# Fitting a minibinder to a DUF4221 family protein

A protein surface that mixes β-strands with loops poses a double chemical problem. Its greasy side chains favor being covered, but any polar group buried along with them gives up water and needs a new hydrogen-bond partner. Our site, on a DUF4221 family protein from Parabacteroides merdae, is just such a mixture.

The target sequence, possibly a single domain: MKYRRRNFFSLHSDVLQLKSYYLSSSVQVGAKHILIGYNHKEHALDCIDLLEKKIIQIPLQTSGPNAITRLTGIFAYQKDSIWVADESESVFLIDPKGNVLKRIQIRNSLQEDEELIINTNHAMSTIRLYYNALHQSLLCTVKDRSVSPPRFKVKEIFLEENQKVKTFNLSPSIAEPDISKGYANMSEPNVNFRDDYILYNYPIESHLYKIDLNTGSGKMYKADSDYTFQ

The starting 77-residue minibinder: GVKKMTFEELLDFIENNPDGLLDPEFEVYLRINDDGSYVIALYYDGDIIYAVEVDSEEALEVFLKVQRLKNIARSRR

Computed backbone of the complex, before any changes:
């Protein structure tokens, strides 16, 4: 291993400290590639535009009606602005100066017994959100406790249509023999969002499920099978 | 001058020292030089270990890898 001694006492805004971000994103918008890190110490977004070779820091508001609490997500880039989520389950569209252009309270789009799925990874909690640019919508996974055992759903919240909500049920398969104890002990499903569909699977099963976001049609694939997908 | 390393040597060093990503003395910086090139610089206790000129794709790869490996190192405790 080779190295040289260098004294690097002061870091400038033209440098990103890559280890400092518990929450980060890389975003491609057309030809632009933007790296974004949440600087929790300064309550700001550290951003680098890899095409323009420019580093900026976007301060987040700490007071007033548009105050942003600790971030739980950085999930989309819309033109020159960034969608973020915070611990209050609000999402904000923030311009490069830190102005809040839009604010949405996700709770308002959920039923009373529905709760957002929080992905906790080592001391930090994040909310799994997906921005669907084709629909101008936000997708999230919820646990519905109105029944026992709870059900899991995806909510699609349309940003340009008065926050109209579309709901997709993440039903588990019953194609295997009925093992009711297994289903009673199921963990949350793994959910992956794409612009045209949702993929999900339950950890205890070998099945992969696909829901078409435009038609609502579902398909099931067996992980250990070479059969034609249904 | 600073001893330069290849991009592959940089990735190998980071991958072989995942617990170092949790050490507060180990620092990884991405910098833009005046000529528009990127540099990834690795420091330990204020001393530079390596510096690598990279392109934008390599800078992206290092960014993503540091985040991923840091998460893995935390999970092992």
């Amino acid at each position: 291993m080779k190295y040289r001694r260098r004294n690097f006492f002061s870091l400038h805004s033209d440098v990103l400290q890559l280890k400092s971000y518990y929450l980060s994103s890389s975003v491609q918008v057309g030809a632009k590639h933007i790296l974004i890190g949440y600087n929790h110490k300064e309550h700001a977004l550290d951003c680098i535009d890899l095409l323009e070779k420019k580093i900026i820091q976007i301060p987040l508001q700490t007071s007033g009606p548009n105050a942003i609490t600790r971030l739980t997500g950085i999930f989309a880039y819309q033109k020159d602005s960034i969608w973020v989520a915070d611990e209050s389950e609000s999402v904000f569209l923030i311009d490069p100066k830190g102005n809040v252009l839009k604010r949405i309270q996700i709770r308002n789009s959920l039923q009373e017994d529905e709760e957002l799925i929080i992905n906790t990874n080592h001391a930090m909690s994040t909310i799994r959100l997906y921005y669907n640019a084709l629909h101008q919508s936000l997708l999230c996974t919820v646990k519905d406790r109105s029944v026992s055992p709870p059900r899991f759903k995806v909510k699609e919240i349309f940003l340009e249509e008065n926050q109209k909500v579309k709901t997709f049920n993440l039903s588990p398969s019953i194609a295997e023999p009925d093992i009711s104890k297994g289903y009673a002990n199921m963990s949350e499903p793994n959910v992956n969002f794409r612009d045209d569909y949702i993929l999900y699977n339950y950890p205890i099963e070998s099945h992969l499920y696909k829901i078409d976001l435009n038609t609502g049609s579902g398909k099931m694939y067996k992980a250990d099978s070479d059969y034609t997908f249904q | 001058g600073v001893k330069k390393m290849t991009f592959e040597e940089l990735l190998d060093f980071i991958e072989n020292n995942p617990d170092g990503l949790l050490d507060p003395e180990f620092e990884v910086y991405l910098r833009i030089n005046d000529d528009g090139s990127y540099v990834i610089a690795l420091y330990y206790d204020g001393d530079i270990i390596y510096a690598v000129e990279v392109d934008s794709e390599e800078a992206l790869e290092v960014f993503l890898k540091v985040q991923r490996l840091k998460n893995i190192a935390r999970s092992r405790r």

All structures and effects here are computed, and none has been confirmed by experiment. Each variant is built on, and compared with, the best design so far, which we call the template.

## The binder's sheet

We begin with Arg31His and Ile40Tyr. Binder Arg31 rests against target Val15, while Ile40 has no consistent contact. The predicted call: reduced binding. The variant cannot be placed reliably on the target, so there are no new contacts to interpret, and either mutation could be responsible.

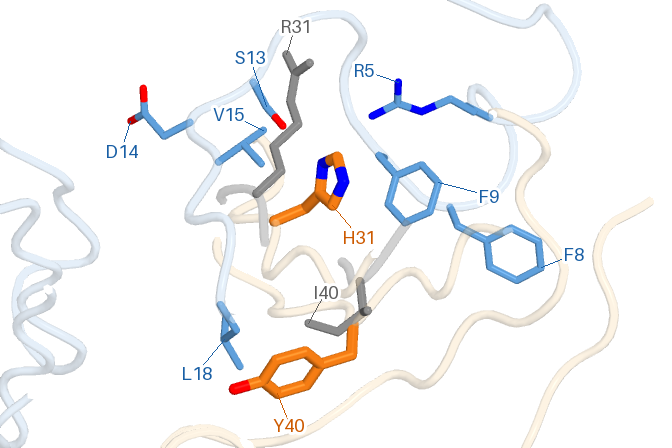
Arg31His and Ile40Tyr near target Phe8, Val15 and Leu18, with old side chains in gray, new ones in orange and target residues in blue. Each close-up shows one of several predicted models, with close polar atoms joined by dashes; the text follows the consensus of the predictions, so the two can differ.

Next come Tyr43Ser and Ile48Glu, at binder positions that touch target Phe8 and Arg5, respectively. Predicted affinity is about the same as the template's, which stays. Neither new residue holds a contact, suggesting that the old ones add little. Glutamate finds no lasting salt bridge with Arg5.

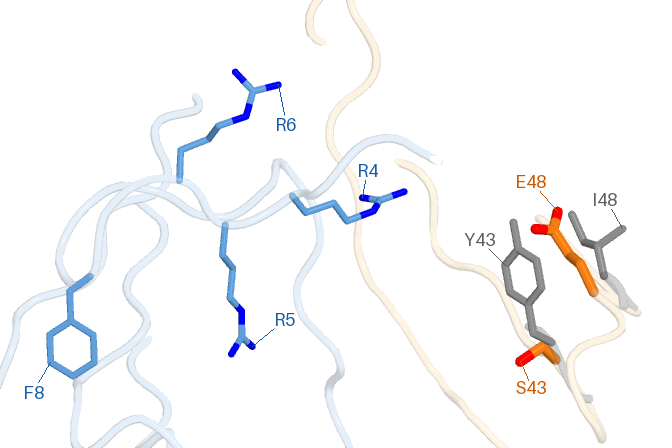
Tyr43Ser and Ile48Glu near target Arg4, Arg5, Arg6 and Phe8.

Leu30Thr is paired with Ile49Val. Binder Leu30 hydrogen-bonds backbone to backbone with target Leu16 and nestles against target Leu18 and Ile48; Ile49 has no regular partner. This variant may well bind far less tightly, the prediction says, and its placement is uncertain. Shorter, more polar threonine could leave a greasy patch unfilled, though Ile49Val may contribute.

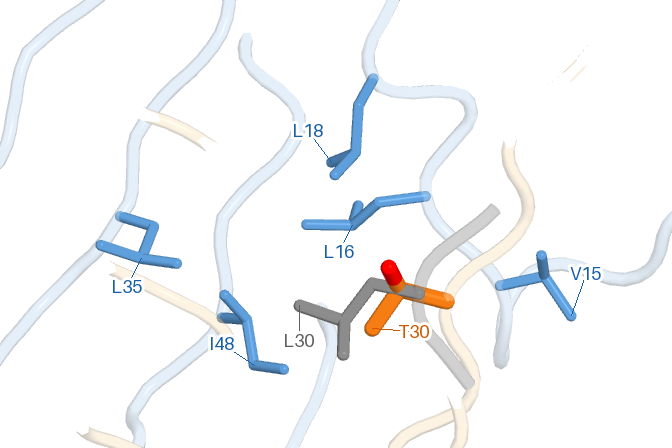
Leu30Thr overlaid on the template's pose, with target Leu16, Leu18 and Ile48.

Gly36Arg and Asp47Glu alter a binder glycine whose backbone bonds to target Lys53 and an aspartate that grazes target Arg4. Computed affinity stands roughly level with the template's, so neither is kept. Arg36 retains the bond, leans on Lys53 and bonds to the backbone of target Glu52, while Glu47 holds no contact. Added contacts need not bring a gain, perhaps because ordering a flexible arginine has a cost.

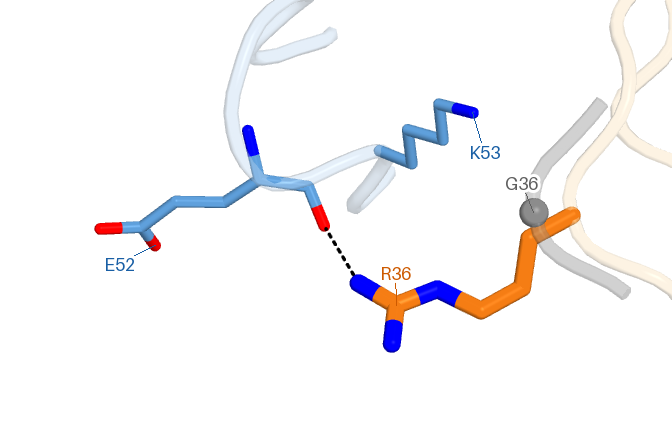
Gly36Arg beside target Glu52 and Lys53.

## Where helix and sheet meet the target

Phe63His changes a ring on the binder's third helix that sits against target Leu18, Ser24 and Leu35. In the model, it appears to impair binding severely, leaving no trustworthy arrangement of the complex. Histidine is aromatic too, but its ring nitrogens need hydrogen bonds, which leucine side chains cannot supply. That mismatch is the likely cause.

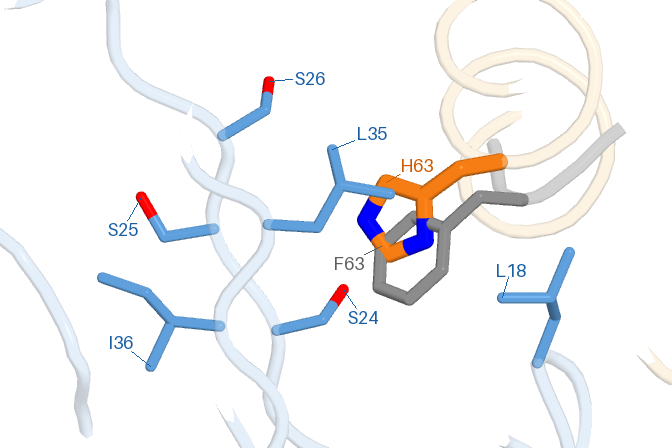
Phe63His among target Leu18, Ser24 and Leu35.

Tyr43Met returns to the binder tyrosine that touches target Phe8. The computed call on binding is favorable, and this becomes the template. Met43 reaches both Phe8 and Phe9 of the target. A flexible, nonpolar chain probably fits these rings in a way that neither rigid tyrosine nor short serine can.

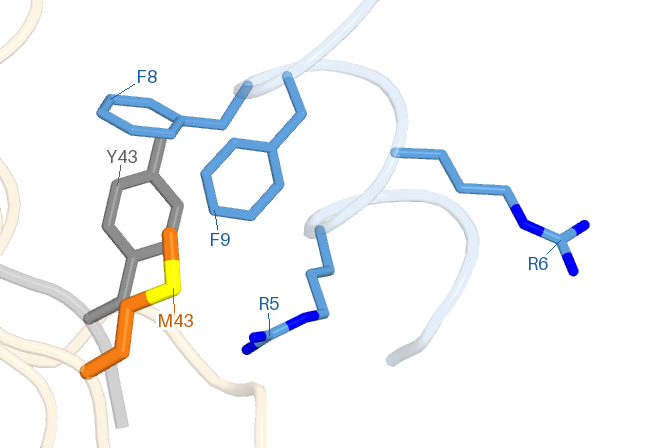
Tyr43Met beside target Phe8 and Phe9.

Now consider Tyr38Phe with Leu60Glu. Binder Tyr38 lies against target Leu50 and Lys53 and bonds to the Leu50 backbone; Leu60 touches target His33 and Leu50. Predicted call: enhanced binding, so both carry forward. Phe38 gives up the bond but keeps the packing, while Glu60 hydrogen-bonds to target Ser26 and His33 and also meets Leu35. Polar partners plausibly suit the glutamate, but we cannot divide the credit.

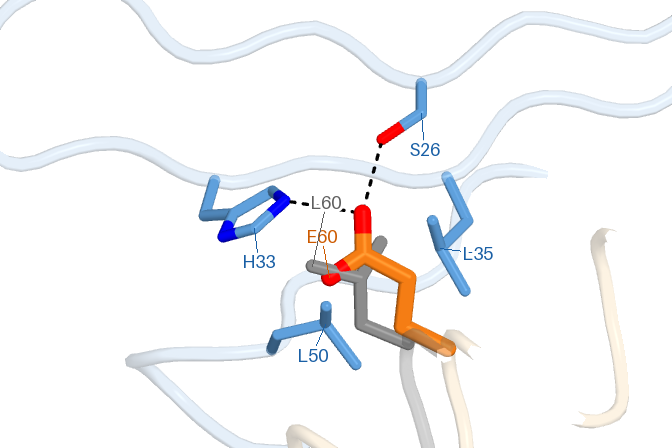
Leu60Glu with target Ser26, His33, Leu35 and Leu50.

Ile40Met changes a binder sheet residue with no consistent target contact. Affinity is seemingly lower in the prediction, and the mutation is dropped. Met40 only brushes target Leu18, so the contacts explain little. Isoleucine favors β-strands and may support the binder's fold, which would also fit the earlier result involving Ile40Tyr.

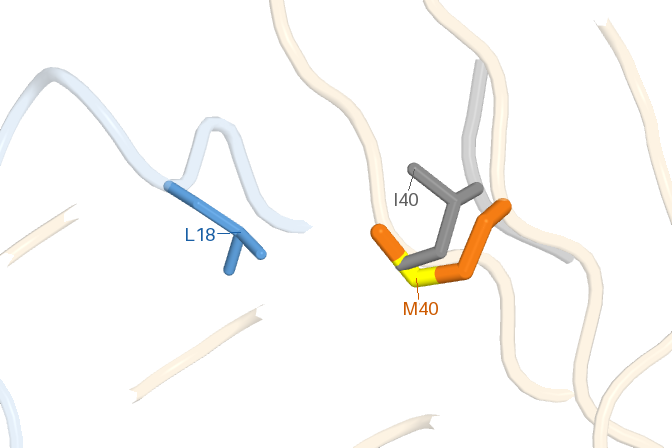
Ile40Met near target Leu18.

## The paired strand and its surroundings

Leu30His comes with Lys70Ala. Binder Leu30 still lies against target Leu18 and Ile48, while Lys70 hydrogen-bonds to the backbone of target Lys19 and Tyr21. The variant is predicted to bind far less tightly, with no dependable placement. It puts a polar ring among greasy residues and removes a hydrogen-bond donor, and either could account for the loss.

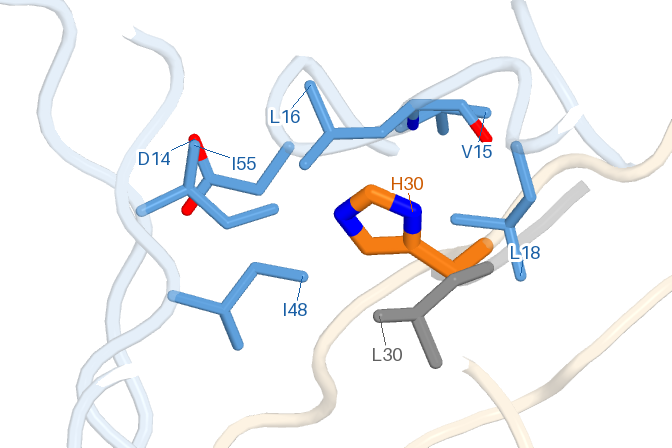
Leu30His overlaid on the template's pose, with target Leu16, Leu18 and Ile48.

Arg68Met swaps a binder helix residue that makes no lasting target contact. Modeled affinity stands about level with the template's, which is retained. Methionine finds no partner either, so the charge here probably matters little.

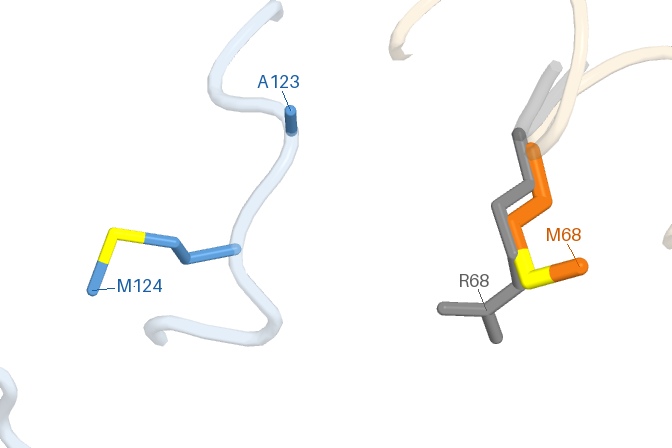
Arg68Met with target Ala123 and Met124.

Ile32Val and Leu64Phe arrive together. Binder Ile32 pairs its backbone with target Asp14 and touches Lys53, Lys54 and Ile55; Leu64 only skims target Ser26. The modeled pair appears to enhance binding and becomes the template. Val32 keeps the backbone pairing and trades Lys54 for target Ile48. Phe64 spreads over target Ser24, Ser25, Ser26 and Leu35, while binder Gln67 gains a bond to Ser24 and Glu60 loses its bond to Ser26. Broader coverage by the ring is a plausible reason, though neither mutation is tested alone.

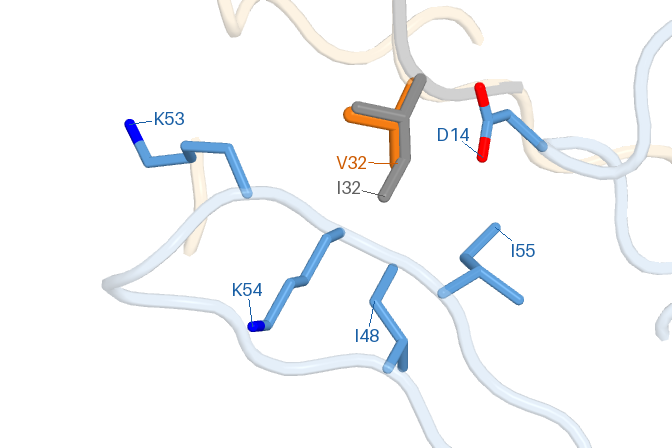
Ile32Val with target Asp14, Ile48, Lys53 and Ile55.

Ile48Val and Asn71Ala shorten two binder side chains, the first touching target Arg5 and the second just reaching target Tyr22 and Met124. The predicted effect on binding is essentially neutral, and the template stays. Neither replacement holds a contact, and several other binder contacts with target Phe8 fade. As with Ile48Glu, touching Arg5 looks dispensable.

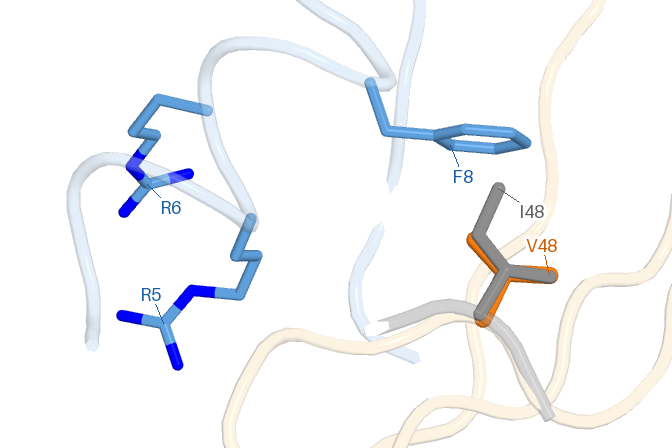
Ile48Val near target Arg5, Arg6 and Phe8.

## Along the third helix

Pro24Ala is combined with Phe63Tyr. Binder Pro24 grazes target Lys19, while Phe63 now nests among target Leu18, Tyr21, Ser24, Leu35 and Ile36. Predicted call: sharply reduced binding. Tyr63 touches target Tyr21, Leu35 and Ile48 but loses the others. Ala24 holds no contact, and the backbone bonds from binder Leu21, Asp23 and Phe26 to Lys19 vanish. A poorly accommodated hydroxyl would echo Phe63His, but losing proline could also loosen the loop.

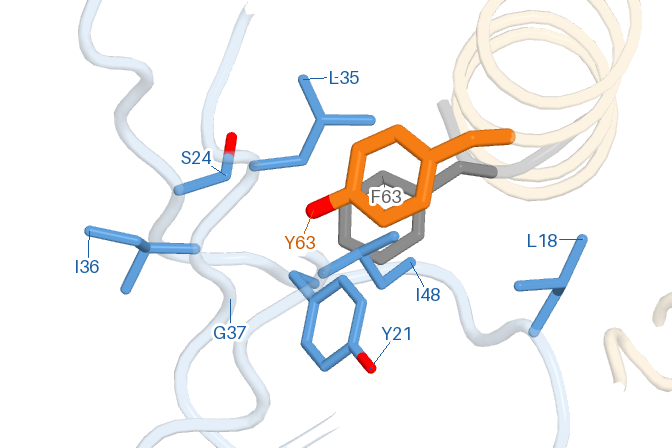
Phe63Tyr among target Leu18, Tyr21, Ser24, Leu35, Ile36 and Ile48.

Ile72Glu puts a charge at a binder position with no regular target contact. Computed affinity seems about the same, so it is not adopted. Glu72 also stays clear of the target, which likely explains the indifference.

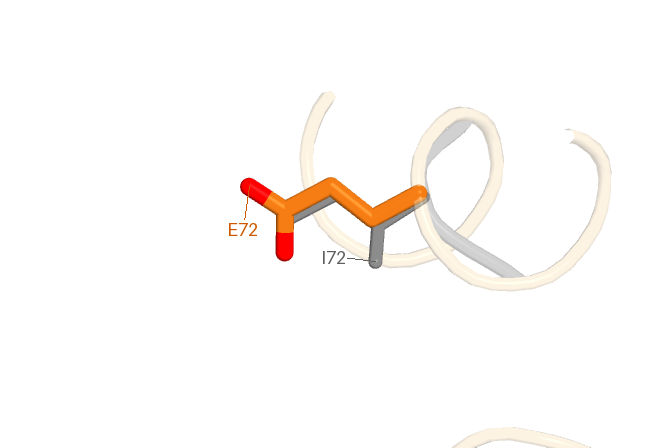
Ile72Glu, with no target residue close enough to draw.

Asn71Ala, taken alone, trims the binder side chain that faintly touches target Tyr22 and Met124. By prediction, it may well bind as tightly as the template, which remains in place. Ala71 makes no lasting contact, and binder Arg74 picks up target His122 without evident benefit. The asparagine appears to contribute little.

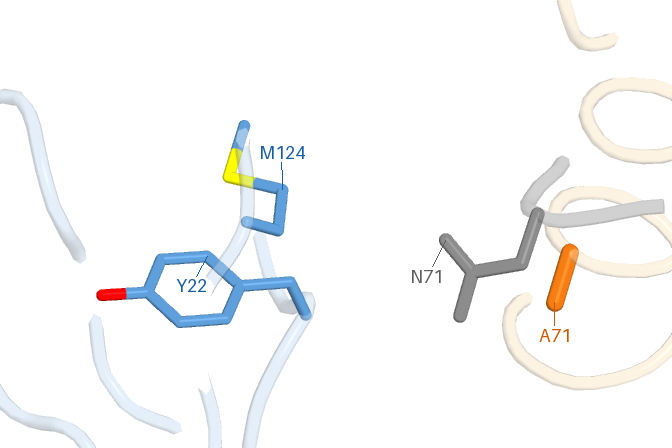
Asn71Ala near target Tyr22 and Met124.

Lys70Val replaces the binder lysine that bonds to the backbone of target Lys19. Predicted affinity stands far below the template's, and the mutation is discarded. Val70 holds no contact, and the bond from binder Gln67 to target Ser24 disappears too. Lysine's reach and amino group probably anchor the helix. Valine offers neither, nor did the alanine tried earlier.

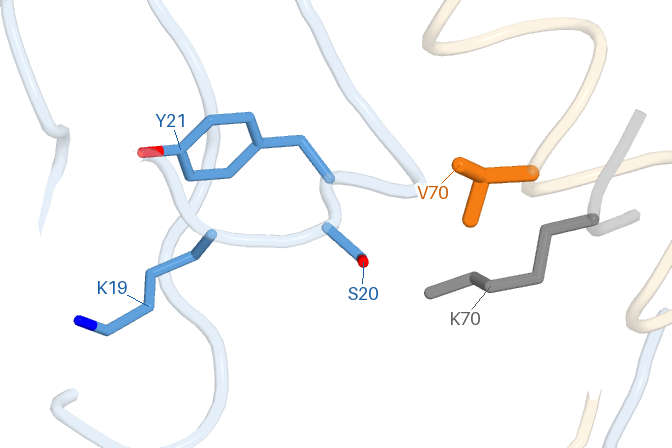
Lys70Val near target Lys19, Ser20 and Tyr21.

## What this target wants

The best design overall carries Ile32Val, Tyr38Phe, Tyr43Met, Leu60Glu and Leu64Phe. It is predicted to bind far better than the start, with a confidently modeled interface.

Its sequence: GVKKMTFEELLDFIENNPDGLLDPEFEVYLRVNDDGSFVIALMYDGDIIYAVEVDSEEAEEVFFKVQRLKNIARSRR

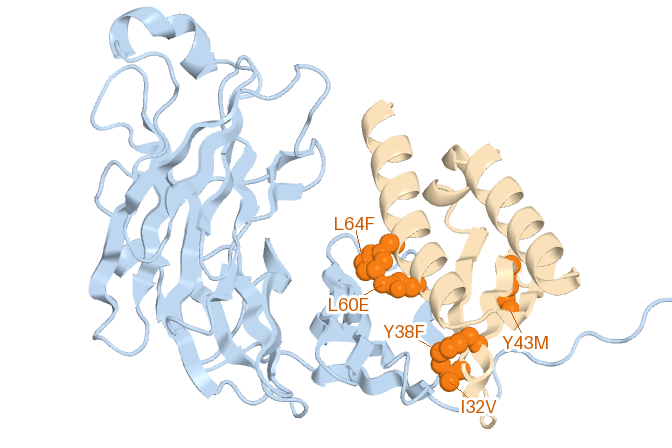
The final complex, with the target in pale blue, the binder in pale orange and side chains that differ from the start as orange spheres.

The predictions favor a binder whose strand pairs with the target's backbone, through Val28, Leu30 and Val32 opposite target Leu18, Leu16 and Asp14. Around it they favor nonpolar side chains: binder Phe63 against target Leu18 and Leu35, Met43 against target Phe8 and Phe9, and probably Leu30 against target Leu18 and Ile48, though that position was only changed in pairs.

Polar groups are favored where they have partners. Binder Lys70 and the backbone of Leu21, Asp23 and Phe26 all bond to target Lys19. Binder Glu60 beside target His33 and Phe64 over the target's serines also belong to favored designs, as do Phe38 and Val32, each as half of a pair.

The computed results argue against polar substitutions at binder position 63 and probably 30, short nonpolar side chains at 70, and replacing Ile40 with methionine or perhaps tyrosine. Binder positions 36, 47, 48, 68, 71 and 72 tolerate the changes tried, with no predicted gain.